# Designing a minibinder against the GrdX protein of Jonquetella anthropi

Target sequence: MAIQYVLVTNNPKIECPAGDNVRLQFVNDCSNKVLIAGRDLLHKGWHLMNHPLYGNFRPYQQPFRTLLLREGRSGEAFDEYGLNLLENALDVYANCGRPHVTPQNCFPRFLDDYQTIDRELMQETFIKCGFHR

Starting binder sequence: SSEADKLAKKAIAELEKSIGEIKSEKEALEKIDYRHKIKDELLKLQKKFPGSKEVYKAIILARSLILKALQPFLDLQQ

Predicted structure:
Amino acid sequence: MAIQYVLVTNNPKIECPAGDNVRLQFVNDCSNKVLIAGRDLLHKGWHLMNHPLYGNFRPYQQPFRTLLLREGRSGEAFDEYGLNLLENALDVYANCGRPHVTPQNCFPRFLDDYQTIDRELMQETFIKCGFHR
Amino acid sequence: SSEADKLAKKAIAELEKSIGEIKSEKEALEKIDYRHKIKDELLKLQKKFPGSKEVYKAIILARSLILKALQPFLDLQQ
């Protein structure tokens, strides 16, 4: 039985890996709403496969974020580590003291750069989870 | 290394030098087009050598460097 995945993202350029065991959950909102959606999935028994604050940017200056989550198996323990990562990320967004960069307020010239970087950073996670490009 | 690898490394070095010279918001903004031209040359180089992993990596790095050079000024847009 194939392991099931969900790809949660607000990045319109993210490419869902080939296969029938991964579905796309698009969040038409700012990047912290992607983190909230990921946290909700953890509470439904899903497990986080990548760090929510990946990349070398200030967290609140990332208008696009992508999470890969794996469905938990029967009897598998709750992903406490994943929850700690997501709660920390949400705290950074909430406590930064500055407005977040969003897809709507981002300087249009850099939109493609942000979207492309987010997509490419996810490739390592896809490979680690056994997906091929 | 190949000609493509040498050109990619040169482009990154030029970009890093431009970023390292920034001492003010005015200086950061003055060279935006120059830094994007360096990235555009890498994109042209990728078309010429589409199998080059070093050119591909350089393009991703260039996009990241351009954005990081502007991070303080993106806050001002908010």

All structures and outcomes described here were computed rather than measured.

## Candidate 1

In comparison to the parent sequence, initially the starting design, the binder carrying Leu74Phe and Gln77Asp showed essentially no change in predicted affinity. The mutations put an aromatic ring in helix 3 and a negative charge in the following loop. Neither binder docked convincingly, so no contacts could be compared.

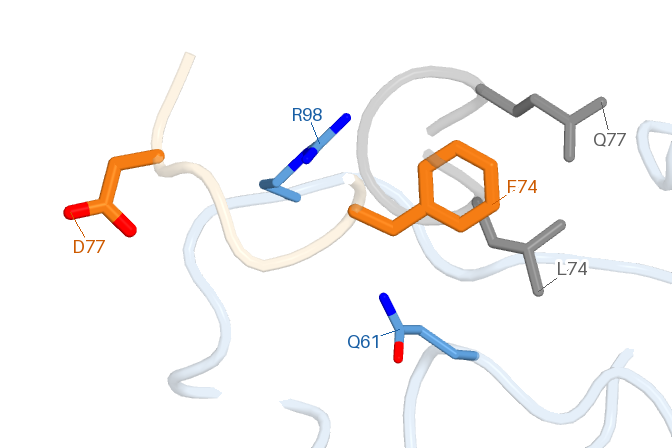
Leu74Phe and Gln77Asp near target Gln61 and Arg98, with the old binder overlaid on the new pose, old side chains in gray, new ones in orange and target residues in blue. The close-ups each come from a single predicted structure, whose polar contacts are dashed; the text follows the consensus of the predictions, so the two can differ.

## Candidate 2

Following Leu67Arg, Leu74Ala and Asp75Ser, the binder was expected to bind less tightly. Helix 3 gave up hydrophobic bulk and became more positive, but with the pose still uncertain, no contact could explain the decline.

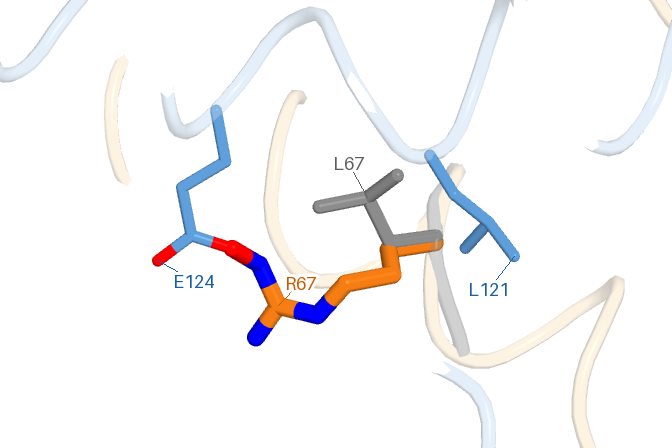
Leu67Arg near target Leu121 and Glu124, with the old binder overlaid on the new pose.

## Candidate 3

In the presence of Tyr34Phe and His36Phe, predicted binding appeared greatly enhanced. A defined pose emerged, in which Phe36 on binder helix 2 lay against Arg109 and Phe110 of a target helix. Phenylalanine is less polar than histidine and can pack against both an aromatic ring and the long arginine side chain. Phe34 made no stable contact, although its contribution was not tested separately. This candidate became the parent sequence.

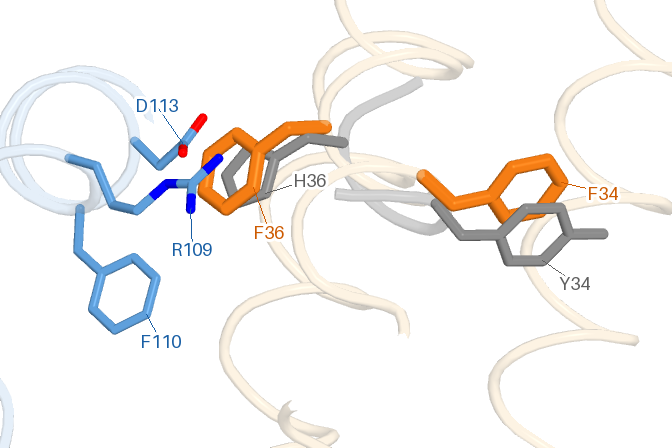
His36Phe and Tyr34Phe with target Arg109, Phe110 and Asp113.

## Candidate 4

The predicted affinity with Phe36Ser, Tyr56Glu and Leu70Phe was severely compromised, and the pose became uncertain again. Ser36 lacked the ring that had covered target Arg109 and Phe110, while Phe70 replaced a leucine that had also touched Phe110. Tyr56, on binder helix 3, had hydrogen-bonded to target Glu120, which a glutamate might repel. Any of these could have contributed.

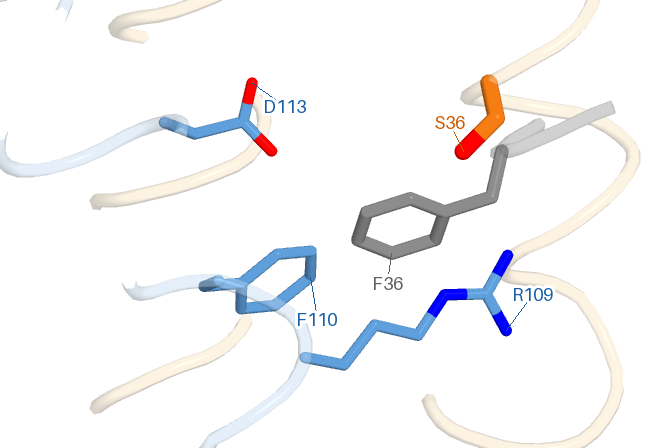
Phe36Ser with target Arg109, Phe110 and Asp113.

## Candidate 5

Phe36Val with Leu70Phe gave a worse predicted binder. Neither new residue held on to target Phe110. The pose moved, separating binder Arg63 from target Asp113 and Ile117, and binder Leu67 from target Phe57. Both substitutions were hydrophobic, suggesting that side-chain shape also mattered.

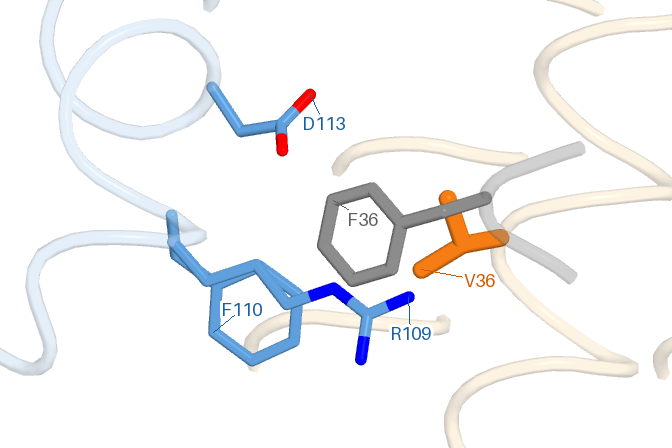
Phe36Val with target Arg109, Phe110 and Asp113.

## Candidate 6

Against the parent sequence, Lys17Asn, Phe49His and Lys53Glu gave much stronger predicted binding. These positions, in helix 1, a loop and helix 3 respectively, had no lasting target contact before or after.

Elsewhere, binder Ile66 gained target Phe110, Leu67 exchanged target Phe110 for Ile117, and Leu70 reached target Tyr114, while binder Lys68 left target Asn56. The effect was presumably indirect, perhaps through altered charge or helix packing, and could not be assigned to one mutation. This candidate became the parent sequence.

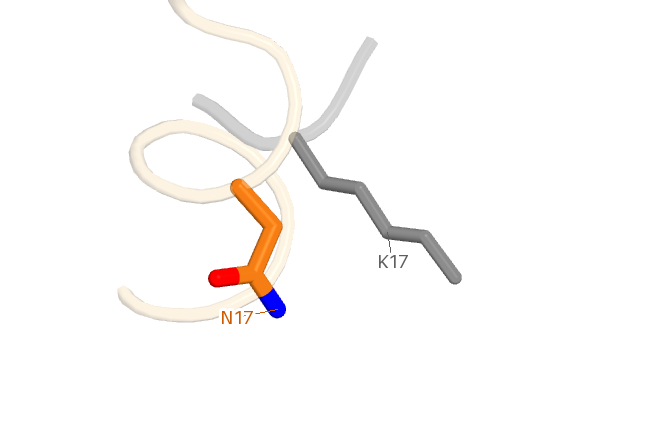
Lys17Asn, with the old binder overlaid on the new pose and no target residue close enough to draw.

## Candidate 7

In comparison to the parent sequence, the binder carrying Phe36Tyr, Ile66Leu and Gln77His showed a large loss of predicted affinity. Tyr36 and Leu66 both still touched target Phe110, and His77 remained clear of the target. However, position 36 lost target Arg109, as did the salt bridge from binder Asp33, and binder Ile32 left target Phe110. The added hydroxyl or the altered branching may have unseated helix 2.

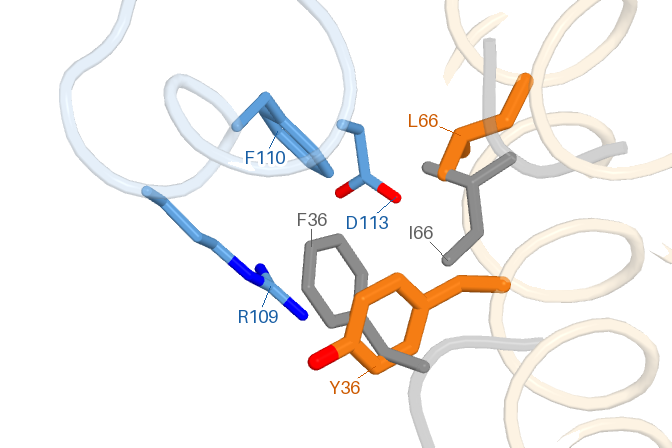
Phe36Tyr and Ile66Leu with target Arg109, Phe110 and Asp113.

## Candidate 8

Following Leu70Val, Gln71Leu and Asp75Asn, the binder was expected to bind far less tightly. The shorter Val70 kept target Phe110 but lost Tyr114, and Leu71 kept target Gln61 but lost Phe57. Asp75 had hydrogen-bonded to target Tyr60 and Gln61, whereas the neutral Asn75 only grazed target Phe107. The end of helix 3 thus seemed to loosen its hold on the target's loops.

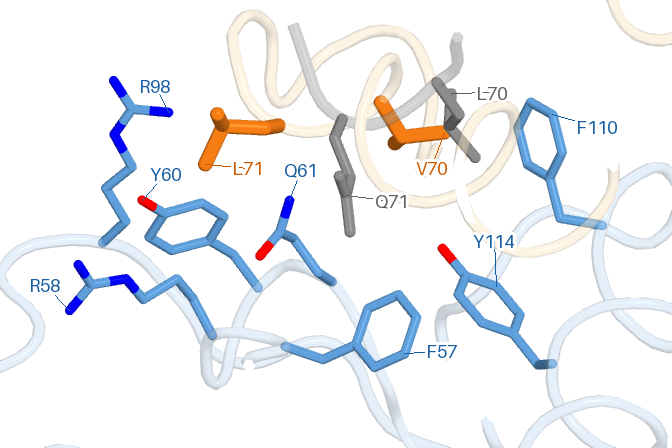
Gln71Leu and Leu70Val with target Phe57, Tyr60, Gln61, Phe110 and Tyr114.

## Candidate 9

In the presence of Tyr56Ala, Arg63Thr and Leu70Asn, predicted binding appeared sharply diminished. Ala56 no longer reached target Glu120, and the polar Asn70 lost target Tyr114. Arg63, on helix 3, had formed salt bridges with target Asp112 and Asp113; the short, uncharged threonine kept only some of its packing. The binder also shifted, weakening the contacts of helix 2.

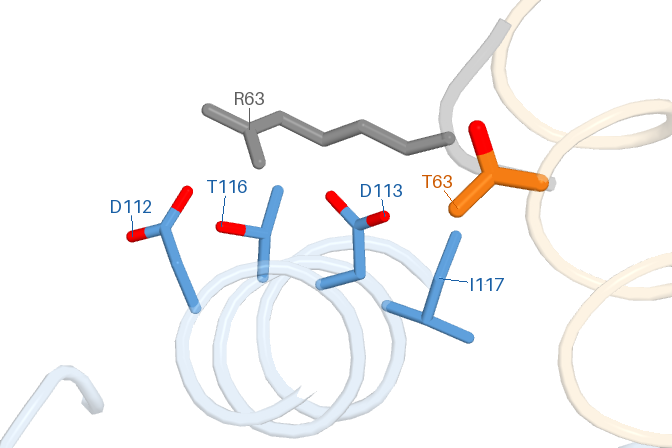
Arg63Thr with target Asp112, Asp113, Thr116 and Ile117.

## Candidate 10

The predicted affinity with Ile32Trp and Gln71Tyr was heavily compromised. Trp32, on helix 2, added target Arg109 to the existing Phe110 contact, while Tyr71 left target Phe57 and Gln61 for Tyr60 and Val101. The larger rings may have displaced the binder: its Leu70 lost target Tyr114, and its Leu74 lost target Gln61 and a backbone hydrogen bond to Arg98.

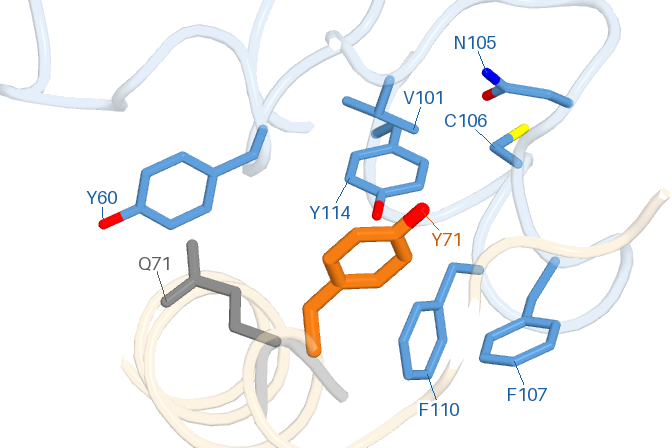
Gln71Tyr near target Tyr60, Val101 and Tyr114, with the old binder overlaid on the new pose.

## Candidate 11

Ile32Trp with Leu67Tyr gave a far worse predicted binder, which could not be placed reliably. Leu67 had sat in the middle of the interface, among target Phe57, Asp113, Tyr114 and Ile117. A rigid tyrosine may have crowded this site, although Trp32 could also have been responsible.

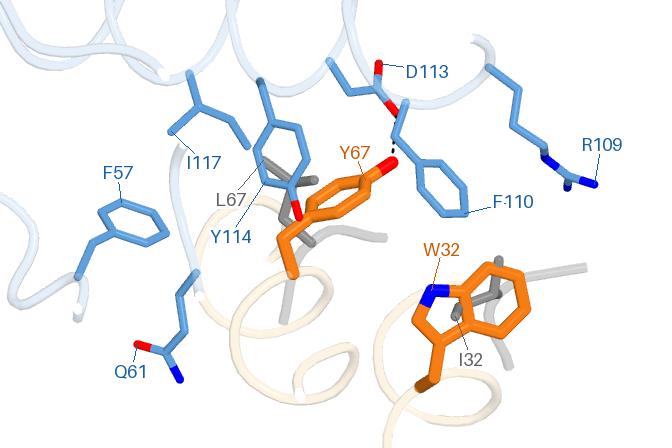
Leu67Tyr and Ile32Trp with target Phe57, Arg109, Phe110, Asp113, Tyr114 and Ile117.

## Candidate 12

Against the parent sequence, Lys39Val, Tyr56His and Arg63Lys gave much weaker predicted binding. His56 preserved the hydrogen bond to target Glu120, but Val39 removed the salt bridge from helix 2 to target Asp113. Lys63, although still positive, touched only target Ile117 in the shifted pose. Arginine's broad guanidinium group may be better suited to spanning the target's adjacent aspartates.

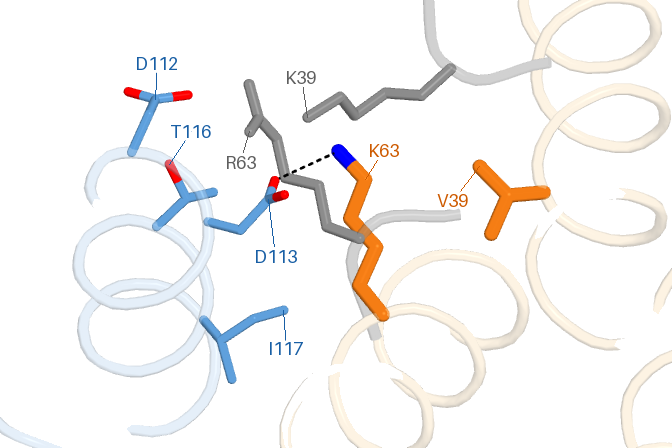
Arg63Lys and Lys39Val with target Asp112, Asp113, Thr116 and Ile117.

## Candidate 13

In comparison to the parent sequence, the binder carrying Ile60Phe and Gln71Leu showed a loss of predicted affinity. Phe60, on helix 3, extended its contact from target Glu120 to Ile117 and Leu121. However, the pose moved, Leu71 only brushed target Tyr60, and binder Leu74 and Asp75 lost contacts with target Gln61. The gains at one end of the helix apparently failed to offset the losses at the other.

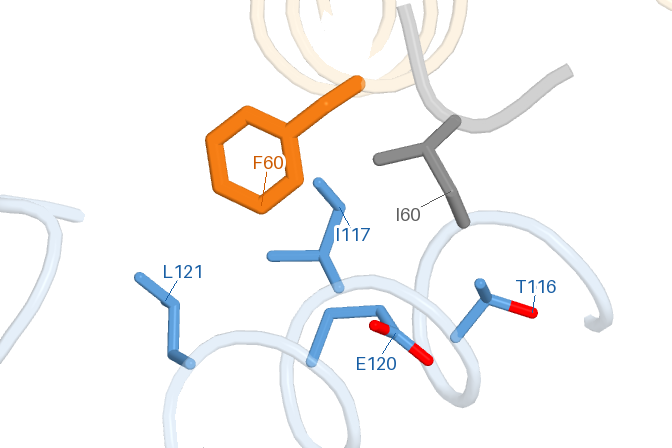
Ile60Phe with target Thr116, Ile117, Glu120 and Leu121.

## Candidate 14

Following Phe36Asn and Tyr56Lys, the binder was expected to bind about as tightly as the parent sequence, which was retained. Asn36 gave up the packing against target Arg109 and Phe110. Lys56 replaced the hydrogen bond to target Glu120 with a salt bridge, though near the similarly charged target Arg133. That bridge and new contacts, including binder Leu70 with target Phe107, may have compensated. Phe36 was therefore not indispensable in this setting.

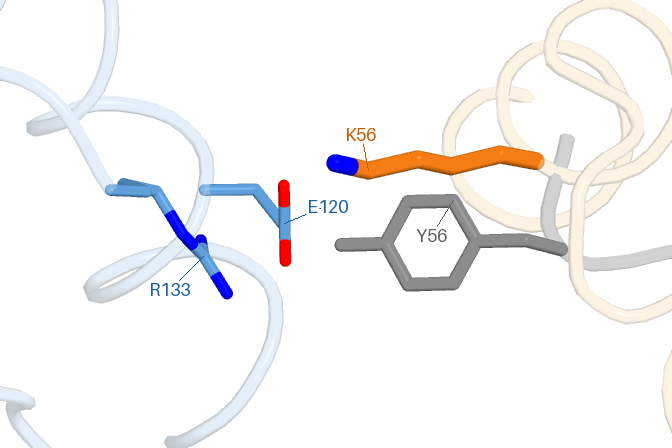
Tyr56Lys with target Glu120 and Arg133.

## Candidate 15

In the presence of Leu67Met and Leu74Ile, predicted binding appeared diminished. The flexible Met67 kept the leucine's partners and added target Gln62. The beta-branched Ile74, in contrast, lost target Tyr60, Gln61 and Arg98, and binder Gln71 and Asp75 slipped off target Gln61 as the pose changed. The contacts pointed to position 74 as the likelier cause.

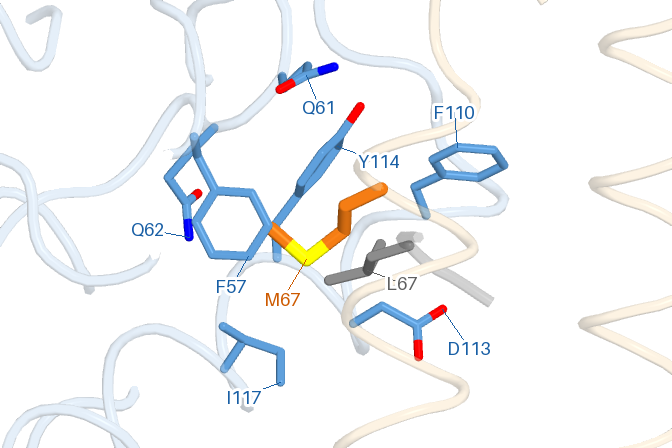
Leu67Met with target Phe57, Gln62, Asp113, Tyr114 and Ile117.

## Candidate 16

The predicted affinity with Leu70Trp and Leu74Trp was compromised. Trp70 kept target Phe110 but, like valine and asparagine before it, lost Tyr114. Trp74 kept target Tyr60 and traded Gln61 and Arg98 for Val101 and Asn105. The bulky indoles seemed to fit less well than the leucines.

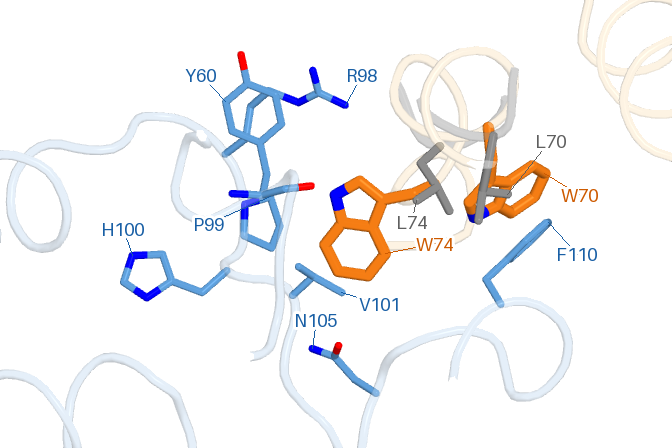
Leu74Trp and Leu70Trp near target Tyr60, Arg98, Val101, Asn105 and Phe110, with the old binder overlaid on the new pose.

## Candidate 17

Phe36Met with Gln77Tyr gave a worse predicted binder. Tyr77 made no lasting contact, and Met36 touched target Phe110 but not Arg109. Binder Asp33 lost its salt bridge to that arginine, and binder Leu67 left target Phe57. These losses may explain the decline, though the two mutations were not separated.

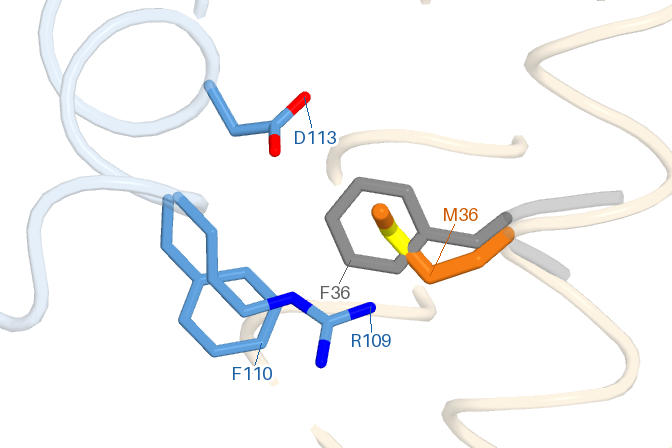
Phe36Met with target Arg109, Phe110 and Asp113.

## The final design

Candidate 6 was best overall, with a confidently modelled interface and far stronger predicted binding than the starting design. It carried Tyr34Phe and His36Phe together with Lys17Asn, Phe49His and Lys53Glu.

Final binder sequence: SSEADKLAKKAIAELENSIGEIKSEKEALEKIDFRFKIKDELLKLQKKHPGSEEVYKAIILARSLILKALQPFLDLQQ

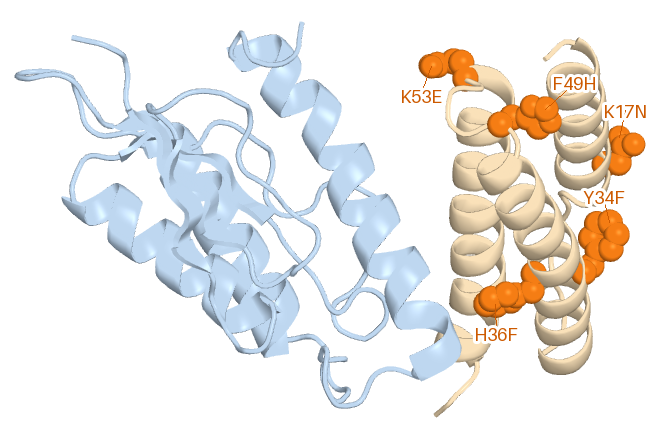
The final complex, with the target in pale blue, the binder in pale orange and the side chains that differ from the start as orange spheres.

## What the predictions favor

The predictions favored a hydrophobic core, with binder Ile32, Phe36, Ile66 and Leu70 around target Phe110, and binder Leu67 among target Phe57, Tyr114 and Ile117. Complementary charges bordered it: binder Asp33 for target Arg109, binder Lys39 for target Asp113, and binder Arg63 for target Asp112 and Asp113.

At one end of helix 3, target Glu120 suited a hydrogen-bond donor at binder position 56, either tyrosine or possibly lysine, beside Ile60. At the other, the target loop bearing Phe57, Tyr60 and Gln61 suited the binder's mix of polar Gln71, aliphatic Leu74 and acidic Asp75.

Because mutations were always tested in groups, the cautions apply to combinations. The predictions argued against large aromatics at binder positions 32, 67, 70, 71 and 74, against shortening Leu70, and against giving up the salt bridges to the target's aspartates. New contacts generally did not pay when established ones were lost, whereas changes away from the interface proved worth exploring.